Researcher: The target is a signal peptidase-like protein from Bacillales.

Target sequence: MYDVVGVRFKKAGKIYYFDPGDLSIQKDEFVIVETVRGVEYGRVVTPRKQVGEKDVVLPLKKVVRIADQKDRLIVEENKTAAKEAYDVCSDKVNEHQLDMKLVDVEYTFDRNKVIFYFTADGRIDFRELVKDLARFSGQGLNCARLVSEMKRKCLAG

Starting binder: MEDEDDVEIKAEANGFTVTLRKNKKRGRIFIKLTLDPNGGTDEEILEEIVEAIDKAFDIIMELFDDE

The predicted pose of the binder on its target:
């Protein structure tokens, strides 16, 4: 009794169902959807169909919109930002002489999260690295945004 | 089979998430750090994150100690 579209976020990843609403969504189009982790960009692999309640996870999250050219530019900008964050993190790992390997860095579509992946053979002291990564993530936005955050902290303080 | 030999520890604090995963038979630890770039850099928040990471390491290393 639910209209859904199937969306995939990663190559060879799982398919998740979303409420397409009144949108006319075709297979292989890209969409912006609500998830528990925020707003994400994904590819439609299953066009509109009806499924029973047992086949969906409730509450059914909605498709916000069909992705446009601005959304694709955001995806490319996020890839570029991830490469920059990778280089910064790699330099900090070396600076702090941490015995671990940086594997990958990615941003979520909405930039609400940046994710760092590492491997190590033993315990790692992350104290200084976490501080450096938090500072970089804030500066990775833009100068106007960074200044606004500083003023907000001063006023709240 | 191989999943029953893996141990995963997840810790969360103020929009920060750390996940450590280690296989009992293999020594390599996989580490996933998730940061909220808009979550701020307050020292008190950062110390909570560091403590959460340290505790996650304590747990996972204790499970794989020989003694």
């Amino acid at each position: 009794m639910y209209d859904v579209v199937g969306v995939r976020f990663k190559k060879a990843g799982k398919i998740y169902y979303f409420d397409p609403g009144d949108l006319s969504i075709q297979k292989d189009e890209f969409v912006i959807v609500e998830t528990v982790r925020g707003v994400e960009y994904g590819r439609v692999v299953t066009p509109r169909k009806q499924v029973g309640e047992k086949d969906v996870v409730l509450p059914l999250k909605k498709v916000v919109r069909i992705a446009d050219q601005k959304d694709r530019l955001i995806v490319e900008e996020n890839k570029t930002a991830a490469k920059e964050a990778y280089d910064v993190c790699s330099d900090k790992v070396n600076e702090h002489q941490l015995d671990m390997k940086l594997v990958d860095v990615e941003y979520t579509f909405d930039r609400n999260k940046v994710i760092f992946y590492f491997t190590a053979d033993g315990r790692i002291d992350f104290r200084e690295l976490v501080k450096d990564l938090a500072r970089f993530s804030g500066q990775g936005l833009n100068c106007a945004r960074l200044v606004s955050e500083m003023k907000r902290k001063c006023l709240a303080g | 089979m191989e999943d029953e030999d893996d141990v995963e520890i997840k810790a969360e604090a103020n929009g920060f998430t750390v996940t450590l995963r280690k296989n009992k038979k293999r020594g390599r630890i996989f580490i996933k750090l998730t940061l909220d770039p808009n979550g701020g850099t307050d020292e008190e928040i950062l110390e909570e994150i560091v403590e959460a990471i340290d505790k996650a390491f304590d747990i996972i290393m204790e499970l794989f100690d020989d003694e």

Modeller: All structures and outcomes here are computed predictions, not measurements.

Researcher: What happens when the binder's Phe30 is changed to Asp?

Modeller: Predicted binding is about the same, so the starting design stays. Phe30, on the binder's third strand, rests against the target's Thr119, while Asp only grazes Thr119 and Phe118. The ring appears to contribute little.

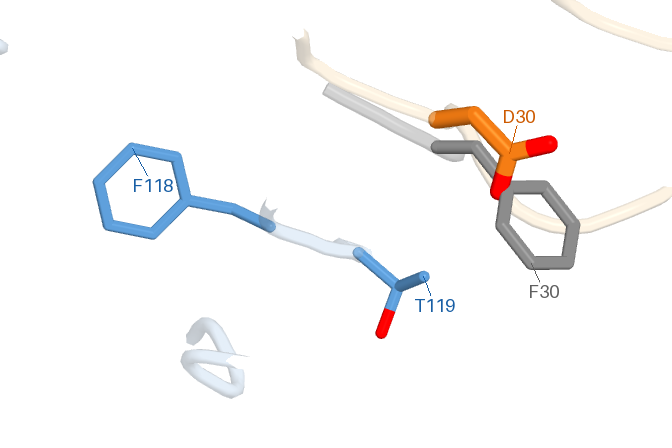
Phe30 to Asp beside Phe118 and Thr119, with the old side chain gray, the new one orange and target residues blue. Each close-up shows one of several predicted models, with close polar atoms joined by dashes; the text goes by what most predictions agree on, which may be fewer bonds.

Researcher: And Leu33 to Phe, on the same strand?

Modeller: There is no real change in predicted binding, and Leu stays. Both residues make a backbone hydrogen bond with the target's Phe116. The ring adds packing against Phe116, Phe118, Phe126, Val130 and Leu133, so this hydrophobic patch seems to have room for it without rewarding the extra contact.

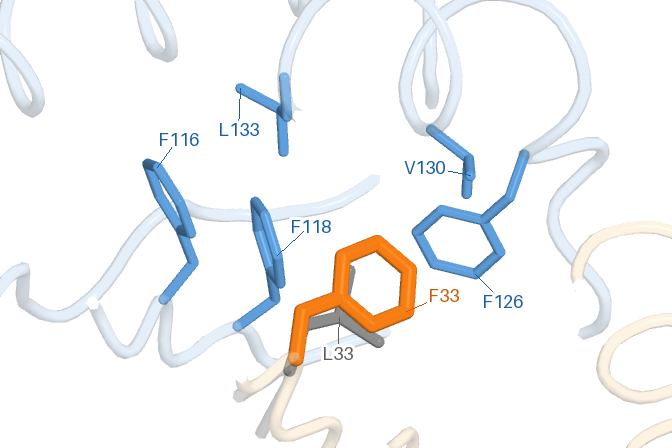
Leu33 to Phe, with the target's Phe116, Phe118, Phe126, Val130 and Leu133.

Researcher: What about Phe16 to Leu, Ile29 to Leu and Ile31 to Arg together?

Modeller: Predicted binding is far weaker, and the mutant is dropped. It has no reliable placement on the target. Originally Phe16, on the second strand, makes no stable contact, while Ile29 and Ile31 pair through their backbones with the target's Ala120 and Phe118. Ile31 also sits against Phe118 and Phe126. Putting a charge among those rings is a plausible cause, though the mutations are not separated.

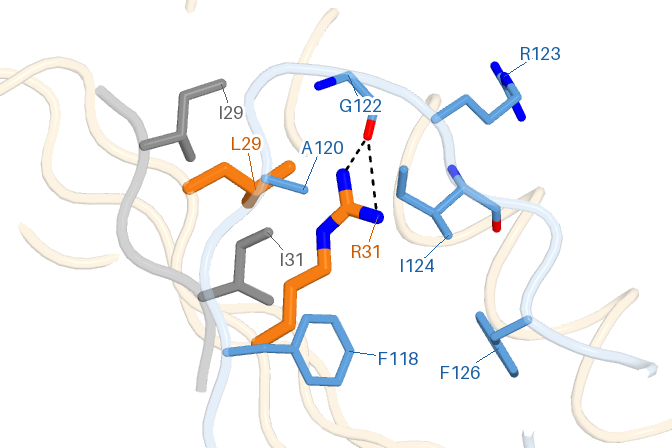
Ile31 to Arg and Ile29 to Leu, near the target's Phe118, Ala120, Gly122 and Phe126.

Researcher: How does Val50 to Ala, in the binder's helix, fare?

Modeller: It leaves predicted binding much as it was and is not kept. Ala touches the target's Arg127 just as Val does, and the binder's Leu46 picks up Ala134. A smaller nonpolar side chain seems sufficient here.

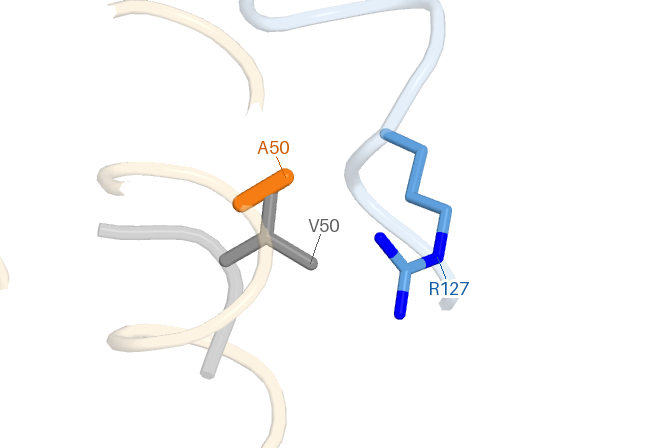
Val50 to Ala beside the target's Arg127.

Researcher: Take Phe16 to Ile, Ile29 to Ser and Met61 to Lys.

Modeller: That mutant has weaker predicted binding and is set aside. Ser29 retains the backbone bond to the target's Ala120 but loses contact with Gly122. In the helix, Lys61 gives up Met's light touch on Arg123, and position 16 still has no stable partner. Replacing hydrophobic residues with polar ones may hurt the binder's own packing, but these small contact changes do not identify a cause.

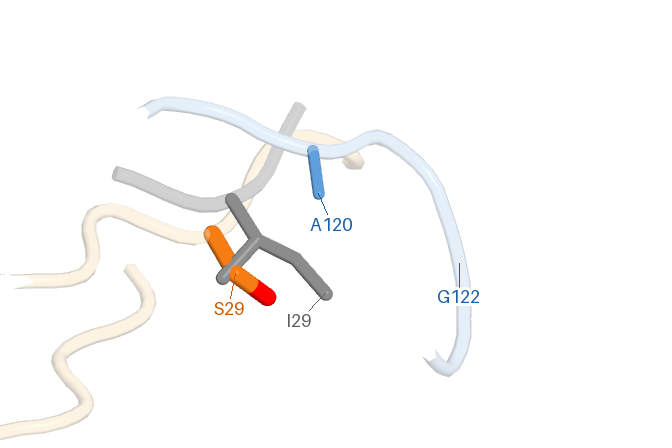
Ile29 to Ser, with the target's Ala120 and Gly122.

Researcher: What does Phe16 to Tyr do alone?

Modeller: Predicted binding hardly moves, so Phe remains. Where Phe has no consistent contact, Tyr just brushes the target's Ala134. The added hydroxyl apparently finds no useful partner.

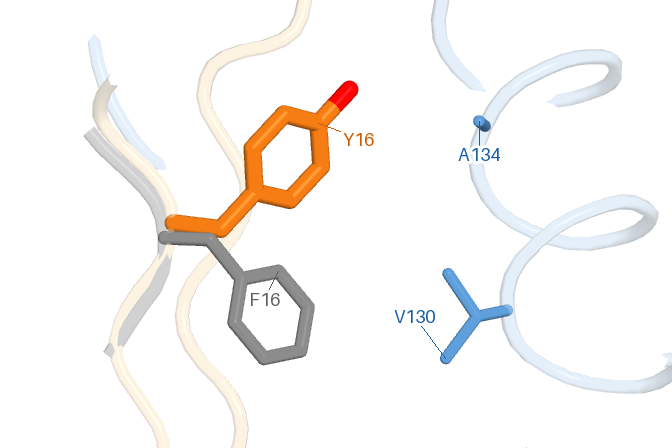
Phe16 to Tyr near the target's Val130 and Ala134.

Researcher: And Gly40 to Val, in the loop before the helix?

Modeller: The prediction is for similar binding, and Gly stays. Gly makes no lasting contact, whereas Val lightly touches the target's Ala134 and Arg135. The neighbouring binder residue Thr41 loses Arg135, so there seems to be little net gain.

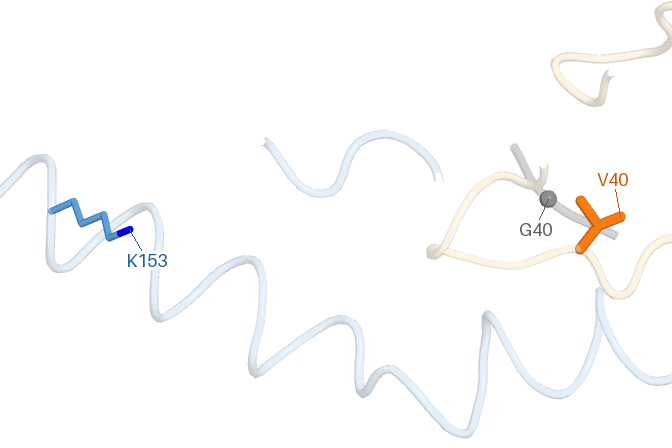
Gly40 to Val, with the target's Lys153.

Researcher: What about Leu35 to Ile, on the third strand?

Modeller: Predicted binding is stronger, and this becomes the best design so far. Ile preserves the backbone bond to the target's Val114 and the packing on Leu133, but loses Leu's side-chain contacts with Val114 and Phe116. Elsewhere in the binder, Phe16 gains Ala134, Leu33 gains Phe116 and Thr41 loses Arg135. Ile branches close to the backbone, which suits strands and may help its neighbours settle, though the contacts alone do not explain the gain.

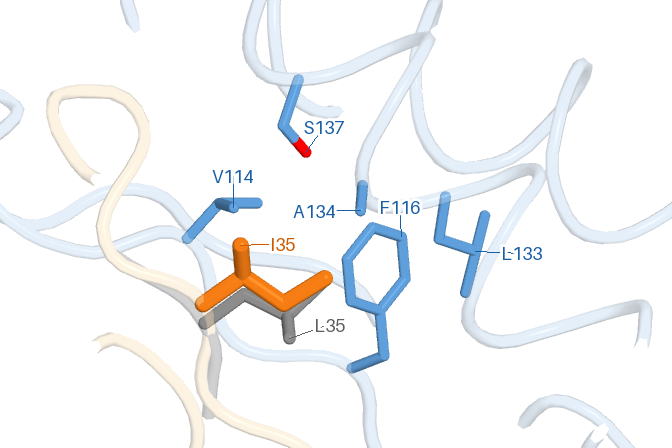
Leu35 to Ile among the target's Val114, Phe116, Leu133, Ala134 and Ser137.

Researcher: With Ile35 in place, what comes of Phe16 to His, Asp54 to Tyr and Phe57 to Arg?

Modeller: Predicted binding becomes much weaker, and none is carried forward. His16 loses the target's Ala134. In the helix, Tyr54 exchanges Asp's salt bridge with Arg123 for hydrogen bonds and packing along Asp125, Phe126 and Arg127. Phe57 lies against Arg123, Ile124 and Phe126, whereas Arg57 touches Gly122 and bonds to the backbone of Gly122 and Ile124. The new polar bonds may be poor compensation for that aromatic packing, but any of the mutations could contribute.

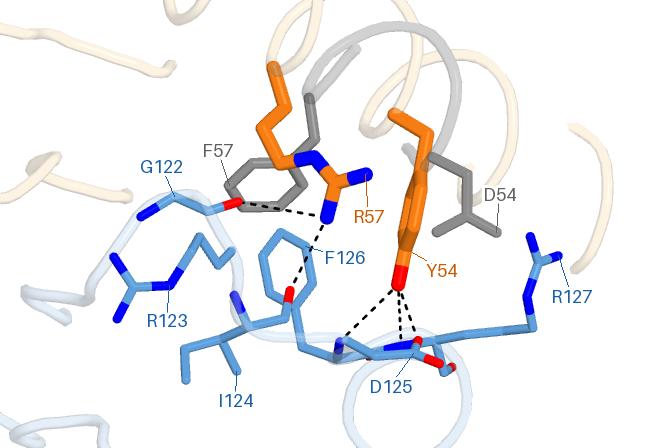
Asp54 to Tyr and Phe57 to Arg, along the target's Gly122 to Arg127.

Researcher: How about Ile29 to Val, Pro37 to Leu and Asp54 to Gln?

Modeller: Together they give stronger predicted binding, making this the best design so far. Pro37, in the loop after the third strand, touches the target's Lys113 and Ser137. Leu also reaches Tyr107, Arg111, Asn112 and Val114, and forms a backbone hydrogen bond with Asn112. Unlike proline, it has a backbone NH to offer.

Gln54 gives up the Arg123 salt bridge but removes a negative charge near Asp125, bonds to the backbone of Ile124 and Phe126, and lies against Phe126 and Arg127. Val29 keeps its bond to Ala120 and loses Gly122, so that contact looks dispensable. The binder's Glu43 also gains a salt bridge with Arg135. Leu37 and Gln54 are both plausible contributors, but neither is isolated.

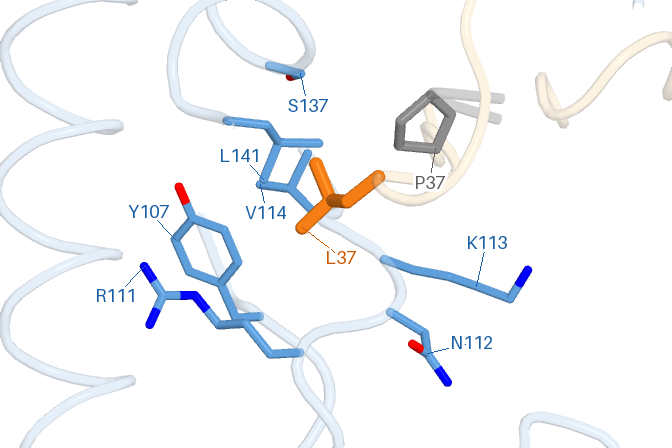
Pro37 to Leu, with the target's Tyr107, Arg111, Asn112, Lys113, Val114, Ser137 and Leu141.

Researcher: On that design, what does Lys32 to Arg do?

Modeller: Predicted binding is essentially unchanged, so Lys stays. Either strand residue lies across the target's Ile115 and Tyr117, probably using the long nonpolar stem they share.

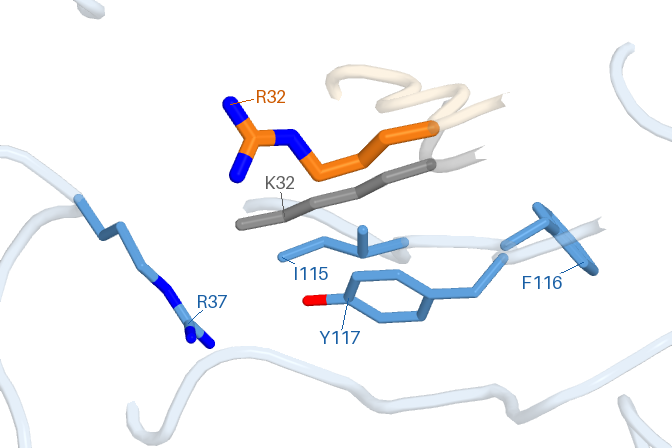
Lys32 to Arg, with the target's Arg37, Ile115, Phe116 and Tyr117.

Researcher: And Met61 to Ile?

Modeller: It makes no clear difference to predicted binding and is not adopted. In the best design so far, Met61 rests on the target's Gly122 and Arg123, and Ile does likewise. Either hydrophobic shape seems to serve.

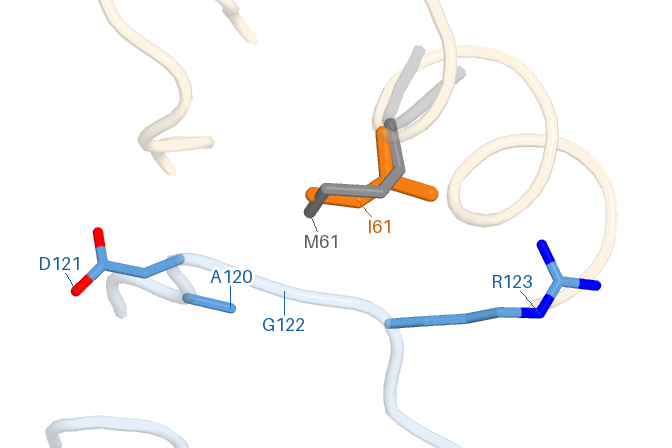
Met61 to Ile beside the target's loop from Ala120 to Arg123.

Researcher: Suppose Lys32 to Arg is combined with Gly39 to Lys and Glu47 to Asp.

Modeller: Predicted binding stays level, and the design is left as it is. Arg32 keeps the target's Ile115 and Tyr117, and loop position 39 has no stable contact as Gly or Lys. In the helix, Asp47 retains Glu's salt bridge with Lys131 but not its packing there. The binder's Ile35 loses Phe116, with no evident cost.

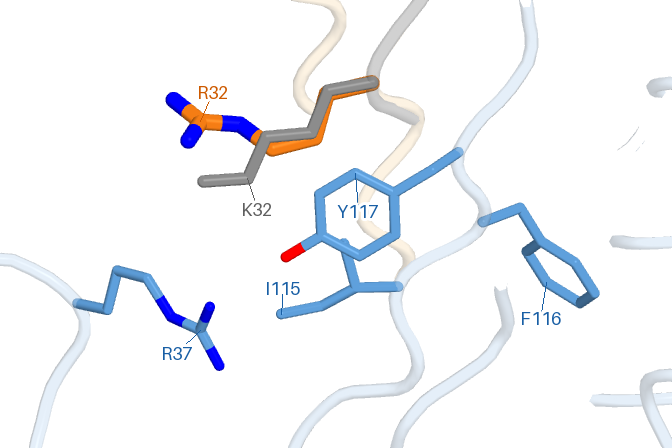
Lys32 to Arg in the combined mutant, near the target's Arg37, Ile115, Phe116 and Tyr117.

Researcher: What about Leu63 to Met, just past the helix?

Modeller: Binding is predicted to be comparable, so Leu remains. Neither residue engages the target, which probably explains the indifference, although the binder's Ile35 again slips off Phe116.

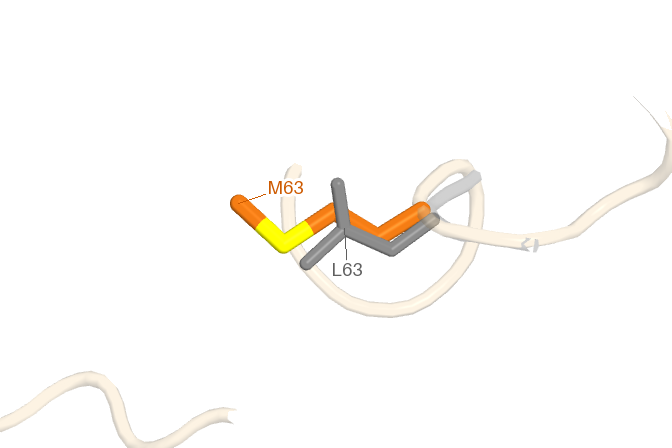
Leu63 to Met, with no target residue close enough to be drawn.

Researcher: How does Glu47 to Asp fare by itself?

Modeller: Predicted binding holds steady, and Glu is retained. The shorter acid still forms the salt bridge with the target's Lys131, and the binder's Ile35 gains a contact with Ser137. Side-chain length seems to matter little for this pairing.

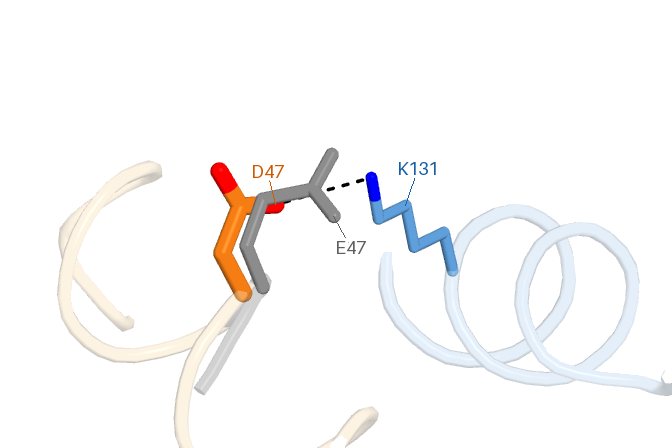
Glu47 to Asp beside the target's Lys131.

Researcher: Consider Thr41 to Val, Asp42 to Asn and Asp65 to Gln.

Modeller: No appreciable shift in predicted binding follows, so they are not kept. All are loop positions without stable target contacts in the best design so far. Val41 now skims the target's Ala134 and Gly138, and the binder's Leu37 reaches Leu141, while Asn42 and Gln65 remain unengaged. Removing these peripheral charges appears to do little.

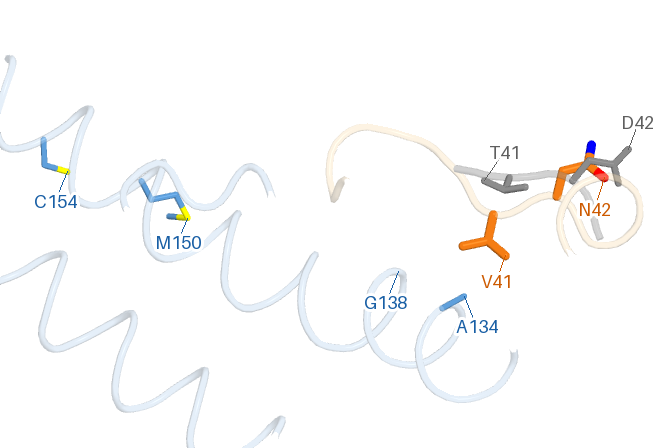
Thr41 to Val and Asp42 to Asn, with the target's Ala134, Gly138, Met150 and Cys154.

Researcher: And Leu33 to Ile, Gln54 to Glu and Asp65 to Glu?

Modeller: The result is weaker predicted binding, and the mutant is discarded. Ile33 keeps the backbone bond to the target's Phe116 but trades Val130 for Phe118, Phe126 and Leu133. Glu54 forms a salt bridge with Arg127, yet loses Gln's bonds to the target backbone and returns a negative charge to the vicinity of Asp125. Position 65 stays out of contact. The binder's Glu43 also loses its bridge to Arg135, and Thr34 and Leu46 lose packing. Gln's neutral amide may suit this spot better than an acid, but Ile33 could share the blame.

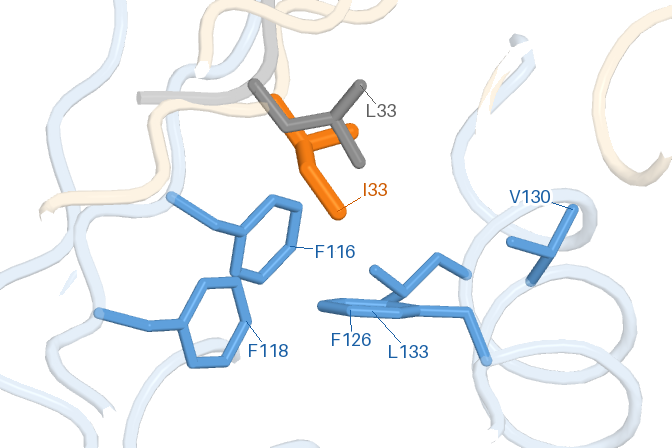
Leu33 to Ile, with the target's Phe116, Phe118, Phe126, Val130 and Leu133.

Researcher: What happens with Lys32 to Glu, Val50 to Lys and Phe57 to Glu?

Modeller: Predicted binding is far weaker, so these are left behind too. The binder shifts on the target, although Glu32 still lies on Ile115 and Tyr117. Val50 sits against Arg127, Val130 and Lys131, whereas Lys50 brings a positive charge close to Lys131, and the binder's Glu47 loses its salt bridge there. Glu57 only grazes Ile124, Asp125 and Phe126, in place of Phe's packing on Ala120, Arg123, Ile124 and Phe126. Charging the helix's hydrophobic face is the likely problem, though each mutation's share is unknown.

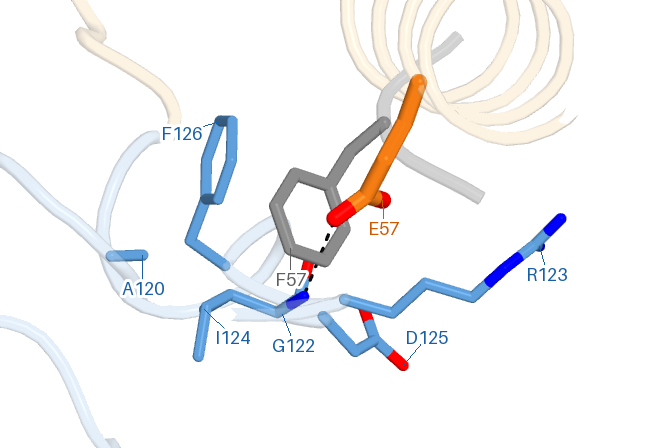
Phe57 to Glu, with the target's Ala120 and Gly122 to Phe126.

Researcher: What about Glu62 to Gln, at the end of the helix?

Modeller: Predicted binding is about equal, and Glu stays. Gln loses the salt bridge with the target's Arg123 but still rests against it, and the binder's Ile35 and Gln54 pick up Ser137 and Asp125, respectively. That bridge looks optional.

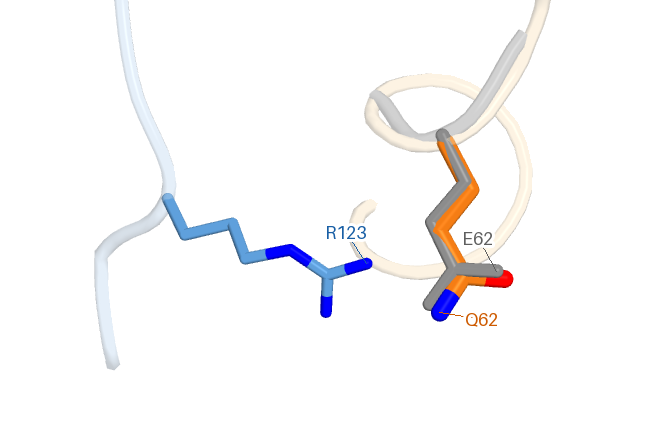
Glu62 to Gln beside the target's Arg123.

Researcher: Which design comes out best overall?

Modeller: The one carrying Ile29 to Val, Leu35 to Ile, Pro37 to Leu and Asp54 to Gln. It has stronger predicted binding than the start and a confidently modelled interface.

Final binder: MEDEDDVEIKAEANGFTVTLRKNKKRGRVFIKLTIDLNGGTDEEILEEIVEAIQKAFDIIMELFDDE

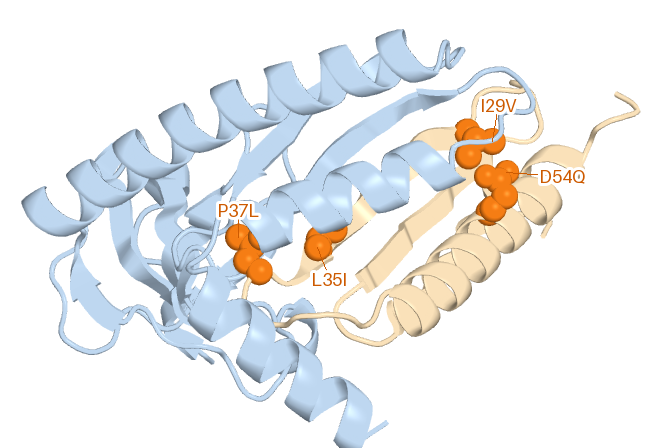
The final complex, with the target pale blue, the binder pale orange and side chains that differ from the start as orange spheres.

Researcher: So what does this target want from a binder?

Modeller: The predictions favor a strand that pairs with the target's own, through backbone bonds from binder positions 29, 31, 33 and 35 to Ala120, Phe118, Phe116 and Val114. They favor hydrophobic side chains there: Ile31 against Phe118 and Phe126, Leu or Phe at 33, and Ile over Leu at 35, the only gain traced to a single mutation. Leu37 extends the pairing to Asn112 and packs against the surrounding residues.

On the binder's helix, they favor a small nonpolar residue at 50, neutral Gln54 bonding to the target backbone beside Asp125, and Phe57 against Ile124 and Phe126. Acids at 43, 47 and 51 meet the target's Arg135, Lys131 and Arg127. Binder positions 30 and 62 and the peripheral loop positions tolerate the changes tried.

The main thing to avoid is charge at the hydrophobic binder positions 31, 50 and 57, with added caution about an acid at 54 or polar residues at 29 and 61. Those warnings, like the support for Leu37 and Gln54, are inferred from combined mutations.